Target, a HigA family addiction module antidote protein from Chitinophagaceae: MKTANDITPTHIFHPGVVLGEEIEYRKLTRRSVAKDMGISATVLSEIISGRRNITTATAIKIESALGINALFFLNMQVRYEYYKAKEQMKKTAA

Starting nanobody: QVQLVESGGGLVQVGGSLRLSCVVSGSTLDYYEIGWYRQAPGKRREMVADIIGLARKVYAGSVKGRFTISRDNAKKTSYLQMNNVKPEDTGVYYCRLILIDEYWGQGTQVTVSS

Backbone model:
């Protein structure tokens, strides 16, 4: 049940965009973060560009590498997919 | 559970400054989206500023260059620094936190007088 104060997020971002900005904020390289996560630099770049979704396994790897709790990116990924799908359905139905 | 308490509202003269605070309690997680929204009488609640994680800050166009959002994780507090305030900034300012669910504070009144 939604409350009277439910407001859809003002901004819908792929969580990869936020991850890329966080890496930059910490003055790290994508290559070093990918190494710490145990993934290829190519896979990390695909996530940051929004071409690849953040899975549970990836979110845990991010937590291990950067100390960002896995639920943050998982919840953002789910919200992104939900609002994008709803937006697409409105366009298709119109 | 998660509670948000705003403070720092009040009367401020046009062109003046005010700093709002939002204290987060009841959360064991340190990484979330937190932001400030405002509602003037007869208008919809609108986004003012948001912090997503630690790096990404987003501002409404009407407040860019005048307002600054920040957070202090040690104090579990988000701040909204309001500079060069205008009459249209008058309203109730609400803190909003998004993690799994969405949480709102009760609001703090800001009144800009000429």
């Amino acid at each position: 049940m939604k409350t009277a104060n439910d407001i859809t997020p003002t901004h819908i971002f792929h969580p990869g965009v936020v991850l890329g900005e966080e890496i930059e904020y910490r003055k790290l390289t994508r290559r070093s973060v990918a190494k710490d996560m145990g993934i290829s630099a190519t896979v990390l770049s695909e996530i940051i560009s929004g071409r690849r979704n953040i899975t549970t396994a990836t979110a845990i790897k991010i937590e291990s590498a950067l100390g960002i709790n896995a639920l943050f990116f998982l919840n953002m990924q789910v919200r992104y997919e939900y609002y994008k799908a709803k937006e697409q359905m409105k366009k298709t139905a119109a | 559970q998660v509670q948000l308490v705003e403070s720092g509202g009040g009367l401020v003269q046009v062109g003046g400054s005010l700093r709002l605070s939002c204290v987060v309690s009841g959360s064991t997680l340190d990484y979330y989206e937190i932001g400030w929204y405002r509602q003037a009488p007869g208008k919809r609640r609108e986004m003012v500023a948001d912090i997503i994680g630690l790096a990404r800050k987003v501002y409404a166009g009407s407040v860019k260059g005048r307002f600054t959002i920040s957070r202090d994780n040690a104090k579990k507090t988000s701040y909204l620094q309001m500079n060069n305030v205008k009459p249209e900034d008058t309203g109730v300012y609400y803190c909003r936190l998004i993690l799994i669910d969405e949480y709102w504070g009760q609001g703090t009144q800001v009144t800009v007088s000429s």

The site combines a target loop (I7, H11, F13), a helical stretch (V18, E21, E22, Y25) and a patch around I68, N69 and F72. The nanobody initially meets it mainly through CDR1 and CDR2, while framework residues and CDR3 reach the loop. Numbering is sequential along each chain, and residues belong to the binder unless called the target's.

Every structure and outcome here is computed, not measured. Each round mutates the parent, meaning the best design so far.

Q: What does Y31H do in CDR1?

A: It is predicted to be harmless, but no improvement, so the parent stays. Histidine still lies against target I68 and F72 but loses tyrosine's hydrogen bond to target E22. L29 leaves target N69, while D50 reaches target H11 and I52 reaches target M76. These shifts may roughly cancel.

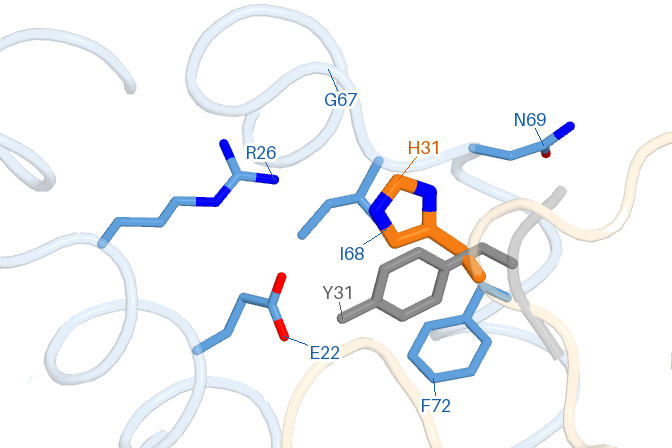
Y31H beside target E22, I68 and F72, with the old side chain gray, the new one orange and target residues blue. Dashes in these pictures mark polar contacts in a single prediction; a bond that most other predictions lack is treated as absent in the text.

Q: How does V58I/I100L fare?

A: The predicted effect is neutral, and the parent is unchanged. In CDR2, isoleucine rests on target H11 as valine does. In CDR3, L100 meets target N75, which I100 only grazes. Both swaps preserve hydrophobic character, and the added contact brings no evident benefit.

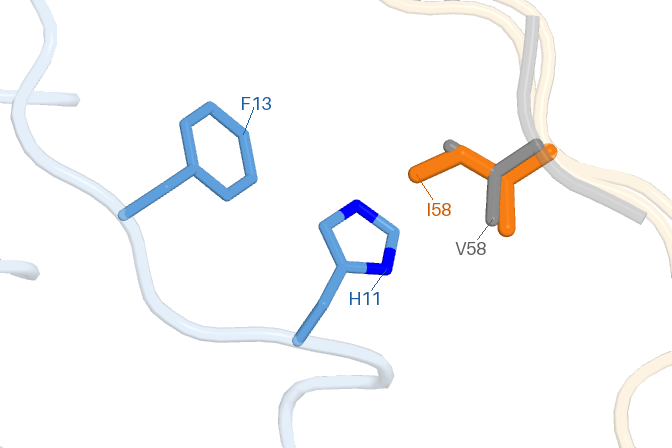
V58I with target H11 and F13.

Q: What comes of L54M/R56L in CDR2?

A: This is a predicted gain and becomes the parent. M54 stays against target Y25, though L54's contact and backbone hydrogen bond with target E22 disappear. L56 gives up arginine's salt bridge to target E21 but still touches that residue and target F13. V58 also reaches target F13, and I52 target M76. A more hydrophobic cover for the phenylalanine may outweigh the lost bonds, although neither mutation can be credited alone.

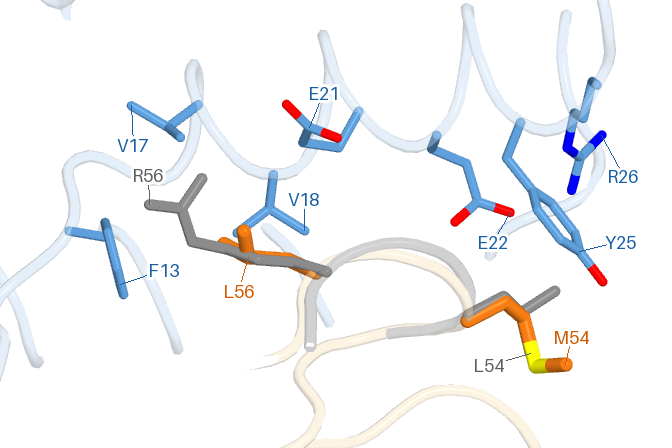
L54M/R56L with target F13, E21, E22 and Y25.

Q: What happens with L29Y/I52L?

A: The pair is predicted to be helpful and is carried forward. In CDR1, the larger Y29 keeps the contact with target N69 and extends to target L71. In CDR2, L52 meets the same hydrophobic target residues as isoleucine: F13, V18 and M76. E33 now touches target M76, and A55 settles against target E22 with a backbone hydrogen bond. Wider coverage, better seating of CDR2, or both could be responsible.

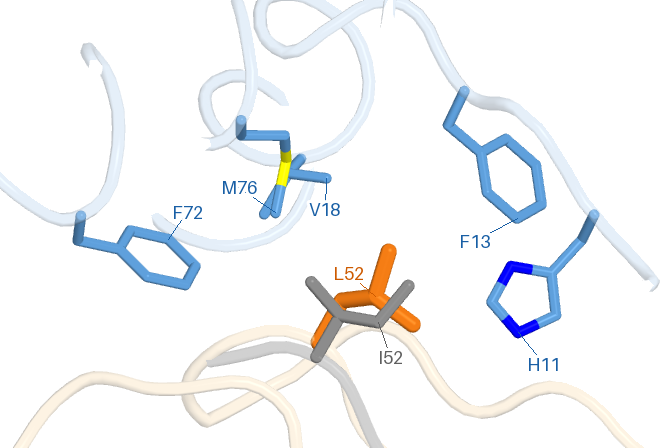
I52L with target F13, V18 and M76.

Q: What is the effect of G53I/L99Y?

A: A large loss is predicted, so the parent stays. G53 in CDR2 hardly meets the target, whereas isoleucine presses against target V18, E22, I68, F72 and F73. In CDR3, Y99 keeps target F72 and hydrogen-bonds to target N69, but loses the backbone bond to target R79. Meanwhile Y31 leaves target E22 and Y29 leaves target N69. The added bulk may displace useful neighbours.

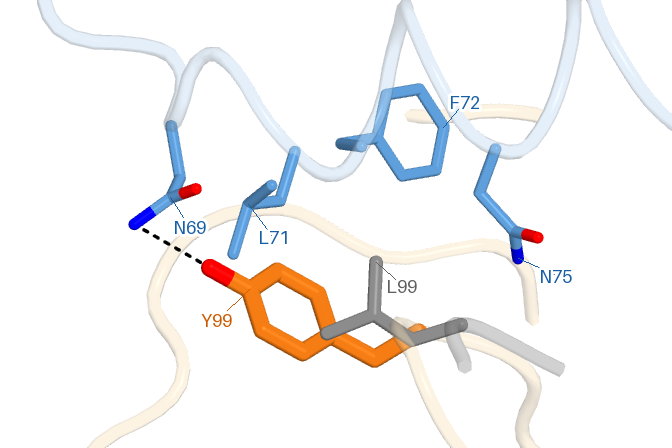
L99Y with target N69, L71 and F72.

Q: How does M54L/V58L compare with the parent?

A: It is predicted to be harmful and is dropped. L54 keeps target Y25 and the backbone bond to target E22 that M54 makes in this parent, but has less contact with that glutamate. L58 still meets target H11 and F13. However, L52 loses target M76, L56 loses target F13, and Y31 lies less closely against target E22. Even conservative swaps may unsettle neighbouring side chains.

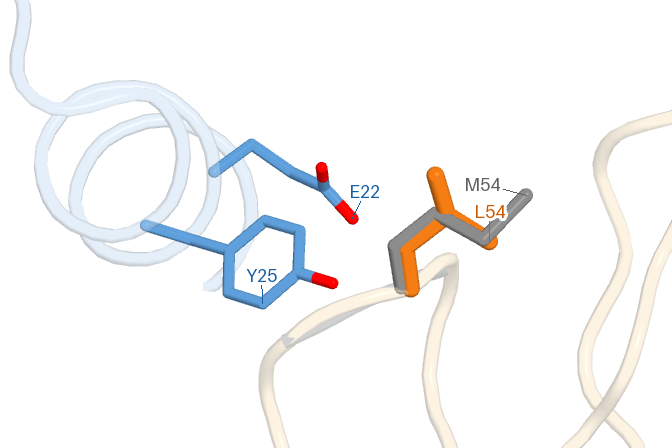
M54L with target E22 and Y25.

Q: What does Y31R/D50S bring?

A: It brings a predicted loss and is not kept. The parent's Y31 hydrogen-bonds to target E22 and R26. Arginine forms a salt bridge with the former but puts a positive charge near the latter, which may offset the attraction. The backbone bonds from M54 and A55 to target E22 also vanish. Position 50 in CDR2 has no stable target contact either way.

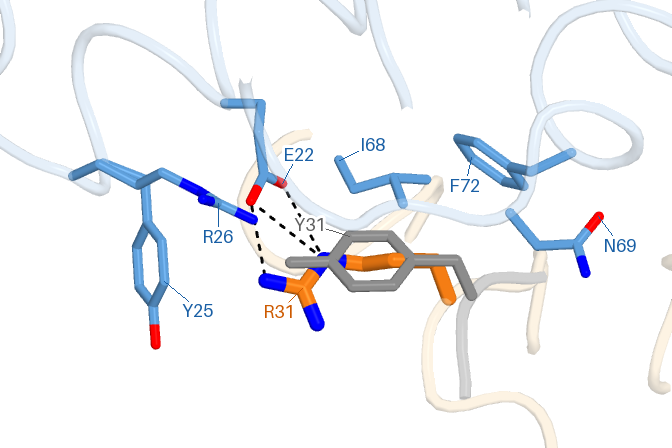
Y31R with target E22, R26, I68 and F72.

Q: What follows from Y32G/V58T?

A: The pair is predicted to be very harmful and is discarded. The more polar T58 holds target H11 but loses target F13. Position 32 only brushes target F72 before and after, yet glycine could loosen CDR1. Consistent with that, Y29 leaves target N69, and E33 loses both target M76 and its salt bridge to target R79.

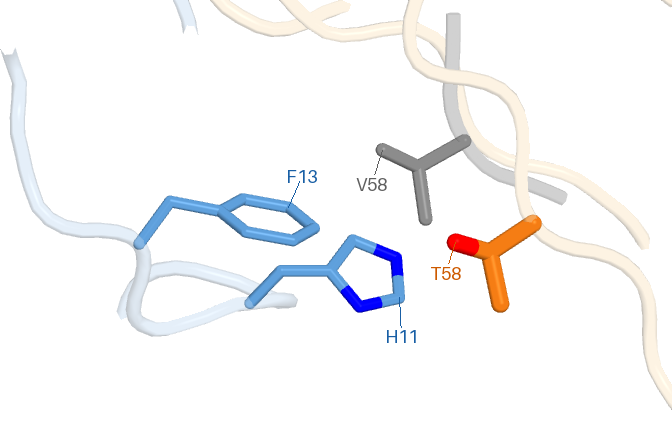
V58T with target H11 and F13.

Q: How does A55N/I98Y turn out?

A: The parent stays, as this is a large predicted loss. A55 nestles against target E21, E22 and Y25, with a backbone bond to the middle residue. Asparagine retains only target Y25, suggesting too little room for it. Y31 also loses target E22. In CDR3, Y98 lies against target R79 just as isoleucine does.

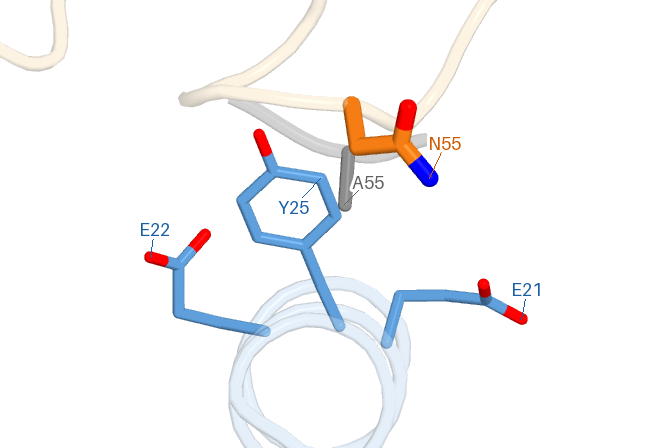
A55N with target E21, E22 and Y25.

Q: What does E33T do in CDR1?

A: It is predicted to be helpful and joins the parent. Glutamate touches target M76 and forms a salt bridge with target R79, while threonine merely skims target F72 and M76. L99 loses its backbone bond to target R79, and R96 comes near that like charge. These contacts do not explain the gain. Possibly, holding a carboxylate beside hydrophobic residues costs more than the salt bridge returns.

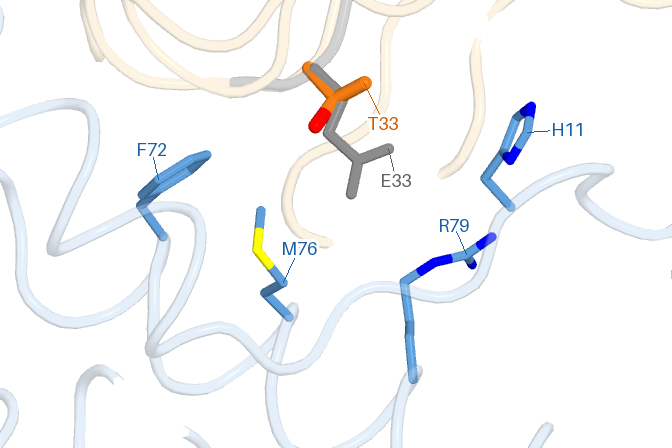
E33T with target F72, M76 and R79.

Q: What difference does V58P make?

A: Proline is predicted to be harmless, without replacing the parent. Like valine, it covers target H11 and F13, so a compact nonpolar ring seems sufficient. Elsewhere, E102 picks up target A4 while framework M47 loses target T10.

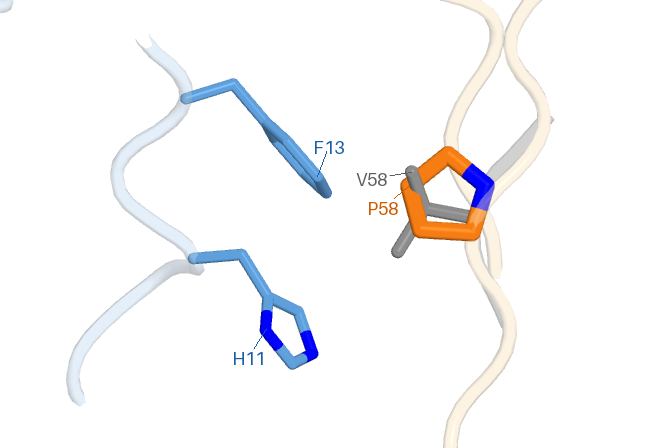
V58P with target H11 and F13.

Q: What is the result of M54L/L56R?

A: Restoring these starting residues gives a large predicted loss, and they are not kept. L54 has the same contacts as methionine. R56 still touches target F13 and regains its salt bridge to target E21, while D50 adds a hydrogen bond to target H11. The contacts offer no clear cause, but the result agrees with the earlier preference for M54 and L56 together.

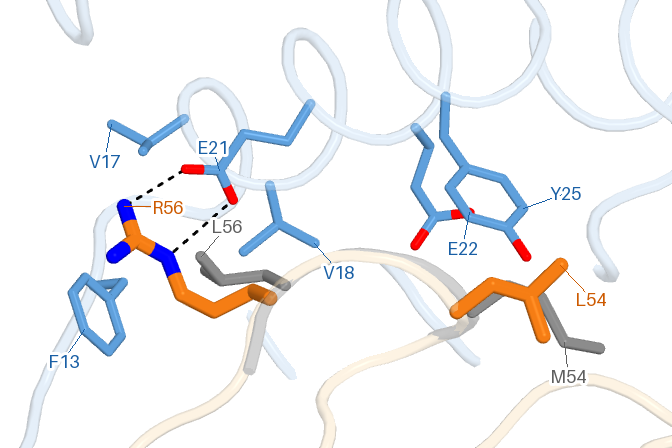
M54L/L56R with target F13, E21, E22 and Y25.

Q: How does L52Q/A55P fare?

A: It is predicted to be very harmful and is set aside. The modelled binding position is too uncertain for new contacts to be read. Glutamine would bring a polar group to leucine's hydrophobic partners, target F13, V18 and M76. Proline constrains the backbone and lacks the amide hydrogen, which could disrupt A55's bond to target E22.

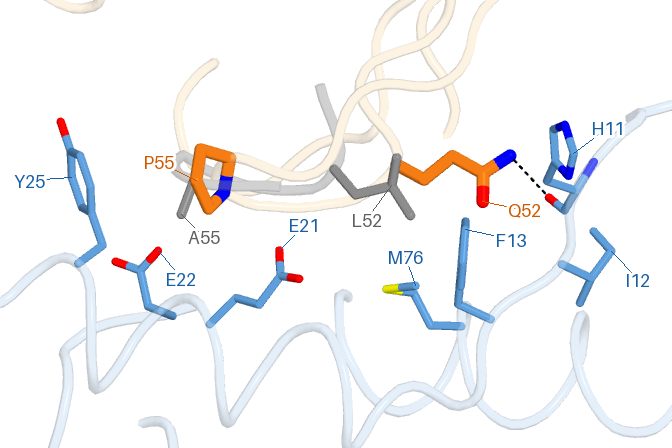
L52Q/A55P with target F13, E21, E22, Y25 and M76.

Q: What happens with A55D/V58H?

A: A large predicted loss leaves the parent in place. H58 maintains contact with target H11 and F13. D55, like asparagine earlier, keeps target Y25 but loses target E21 and E22. Size may again matter, now compounded by charge repulsion. M54's backbone bond to target E22 and Y31's bond to target R26 also break.

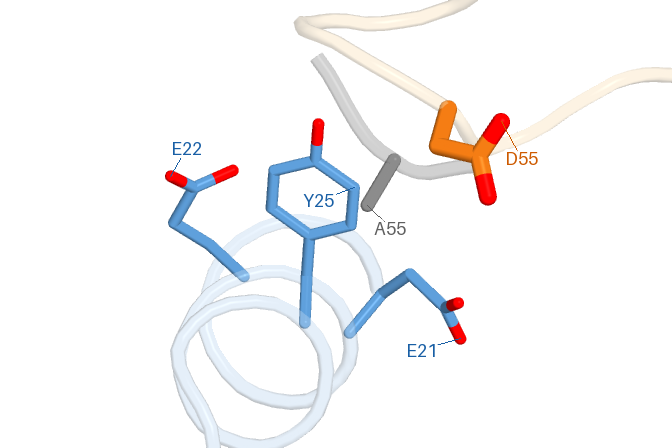
A55D with target E21, E22 and Y25.

Q: What comes of Y31F/Y32L?

A: The pair is predicted to be harmful and is not carried forward. F31 adds contacts with target V18 and F73 but, lacking a hydroxyl, cannot hydrogen-bond to target E22 and R26. L32, like tyrosine, scarcely reaches target F72. Y29 loses target N69 and L71, and M54 loses its backbone bond, suggesting that the loops sit differently.

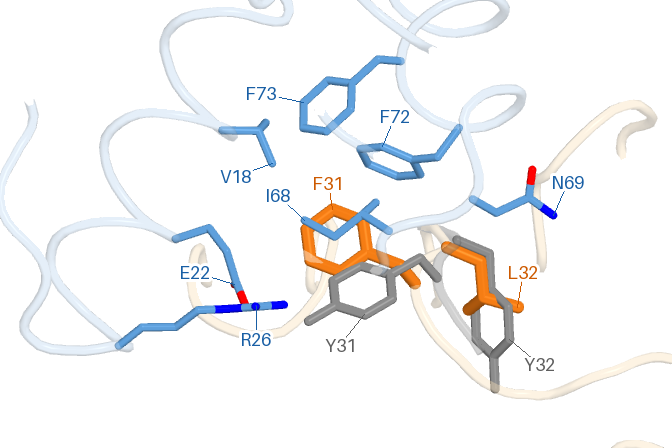
Y31F/Y32L with target V18, E22, R26, F72 and F73.

Q: What is the effect of Y29L/L56R?

A: This return to starting residues is a predicted loss, so the parent stays. Tyrosine spans target N69 and L71, whereas leucine only grazes the asparagine. R56 again pairs with target E21, and Y31 adds a backbone bond to target N69. Those polar additions apparently cannot offset the smaller side chain at 29, the loss of leucine at 56, or both.

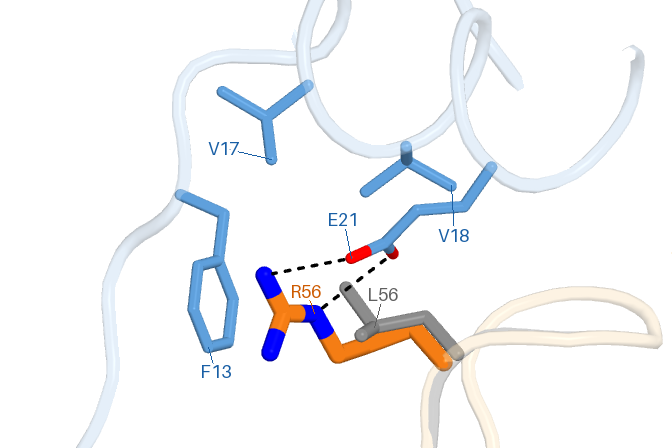
L56R with target F13, V18 and E21.

Q: What does Y29F/M54R do?

A: It is predicted to be harmful and is dropped. F29 keeps target N69 but loses target L71. R54 stays against target Y25 and trades the backbone bond to target E22 for a salt bridge. It also approaches the positive target R26, which loses its bond to Y31. As at position 31, arginine may attract one neighbour while repelling another.

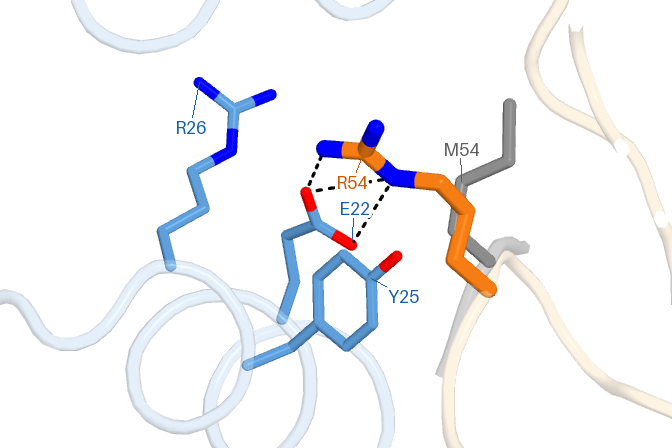
M54R with target E22, Y25 and R26.

Q: Which design is best overall?

A: The nanobody carrying L29Y/E33T/I52L/L54M/R56L is a large predicted gain over the start, with moderate confidence in its modelled interface.

Final sequence: QVQLVESGGGLVQVGGSLRLSCVVSGSTYDYYTIGWYRQAPGKRREMVADILGMALKVYAGSVKGRFTISRDNAKKTSYLQMNNVKPEDTGVYYCRLILIDEYWGQGTQVTVSS

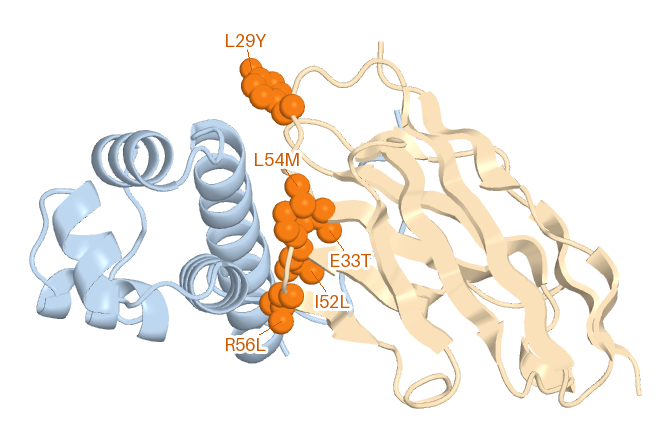
The final complex, with the target pale blue, the binder pale orange and the side chains that differ from the start as orange spheres.

Q: What does this target want from a binder?

A: The predictions favor a largely hydrophobic CDR2. L52 covers target F13, V18 and M76, L56 meets target F13 and E21, and M54 lies against target Y25. Small A55 fits beside the target's helix, where the backbones of 54 and 55 hydrogen-bond to target E22. Position 58, over target H11 and F13, suits valine or proline, and isoleucine is tolerated in the starting design.

In CDR1, they favor tyrosine at 29 to span target N69 and L71, and threonine over glutamate at 33. Y31 links target E22 and R26 while resting on target I68 and F72, although histidine does about as well in the starting design. I98 and L99 in CDR3 meet target R79 and F72, and framework Y37 and W104 flank target I7.

The predictions disfavor designs with bulk at 53, larger or polar residues at 55, glutamine at 52, glycine at 32, or arginine at 31, 54 or 56. These warnings all come from paired mutations, so individual blame is uncertain. Across the rounds, close fit with uncharged side chains fares better in the models than adding salt bridges to the target's glutamates.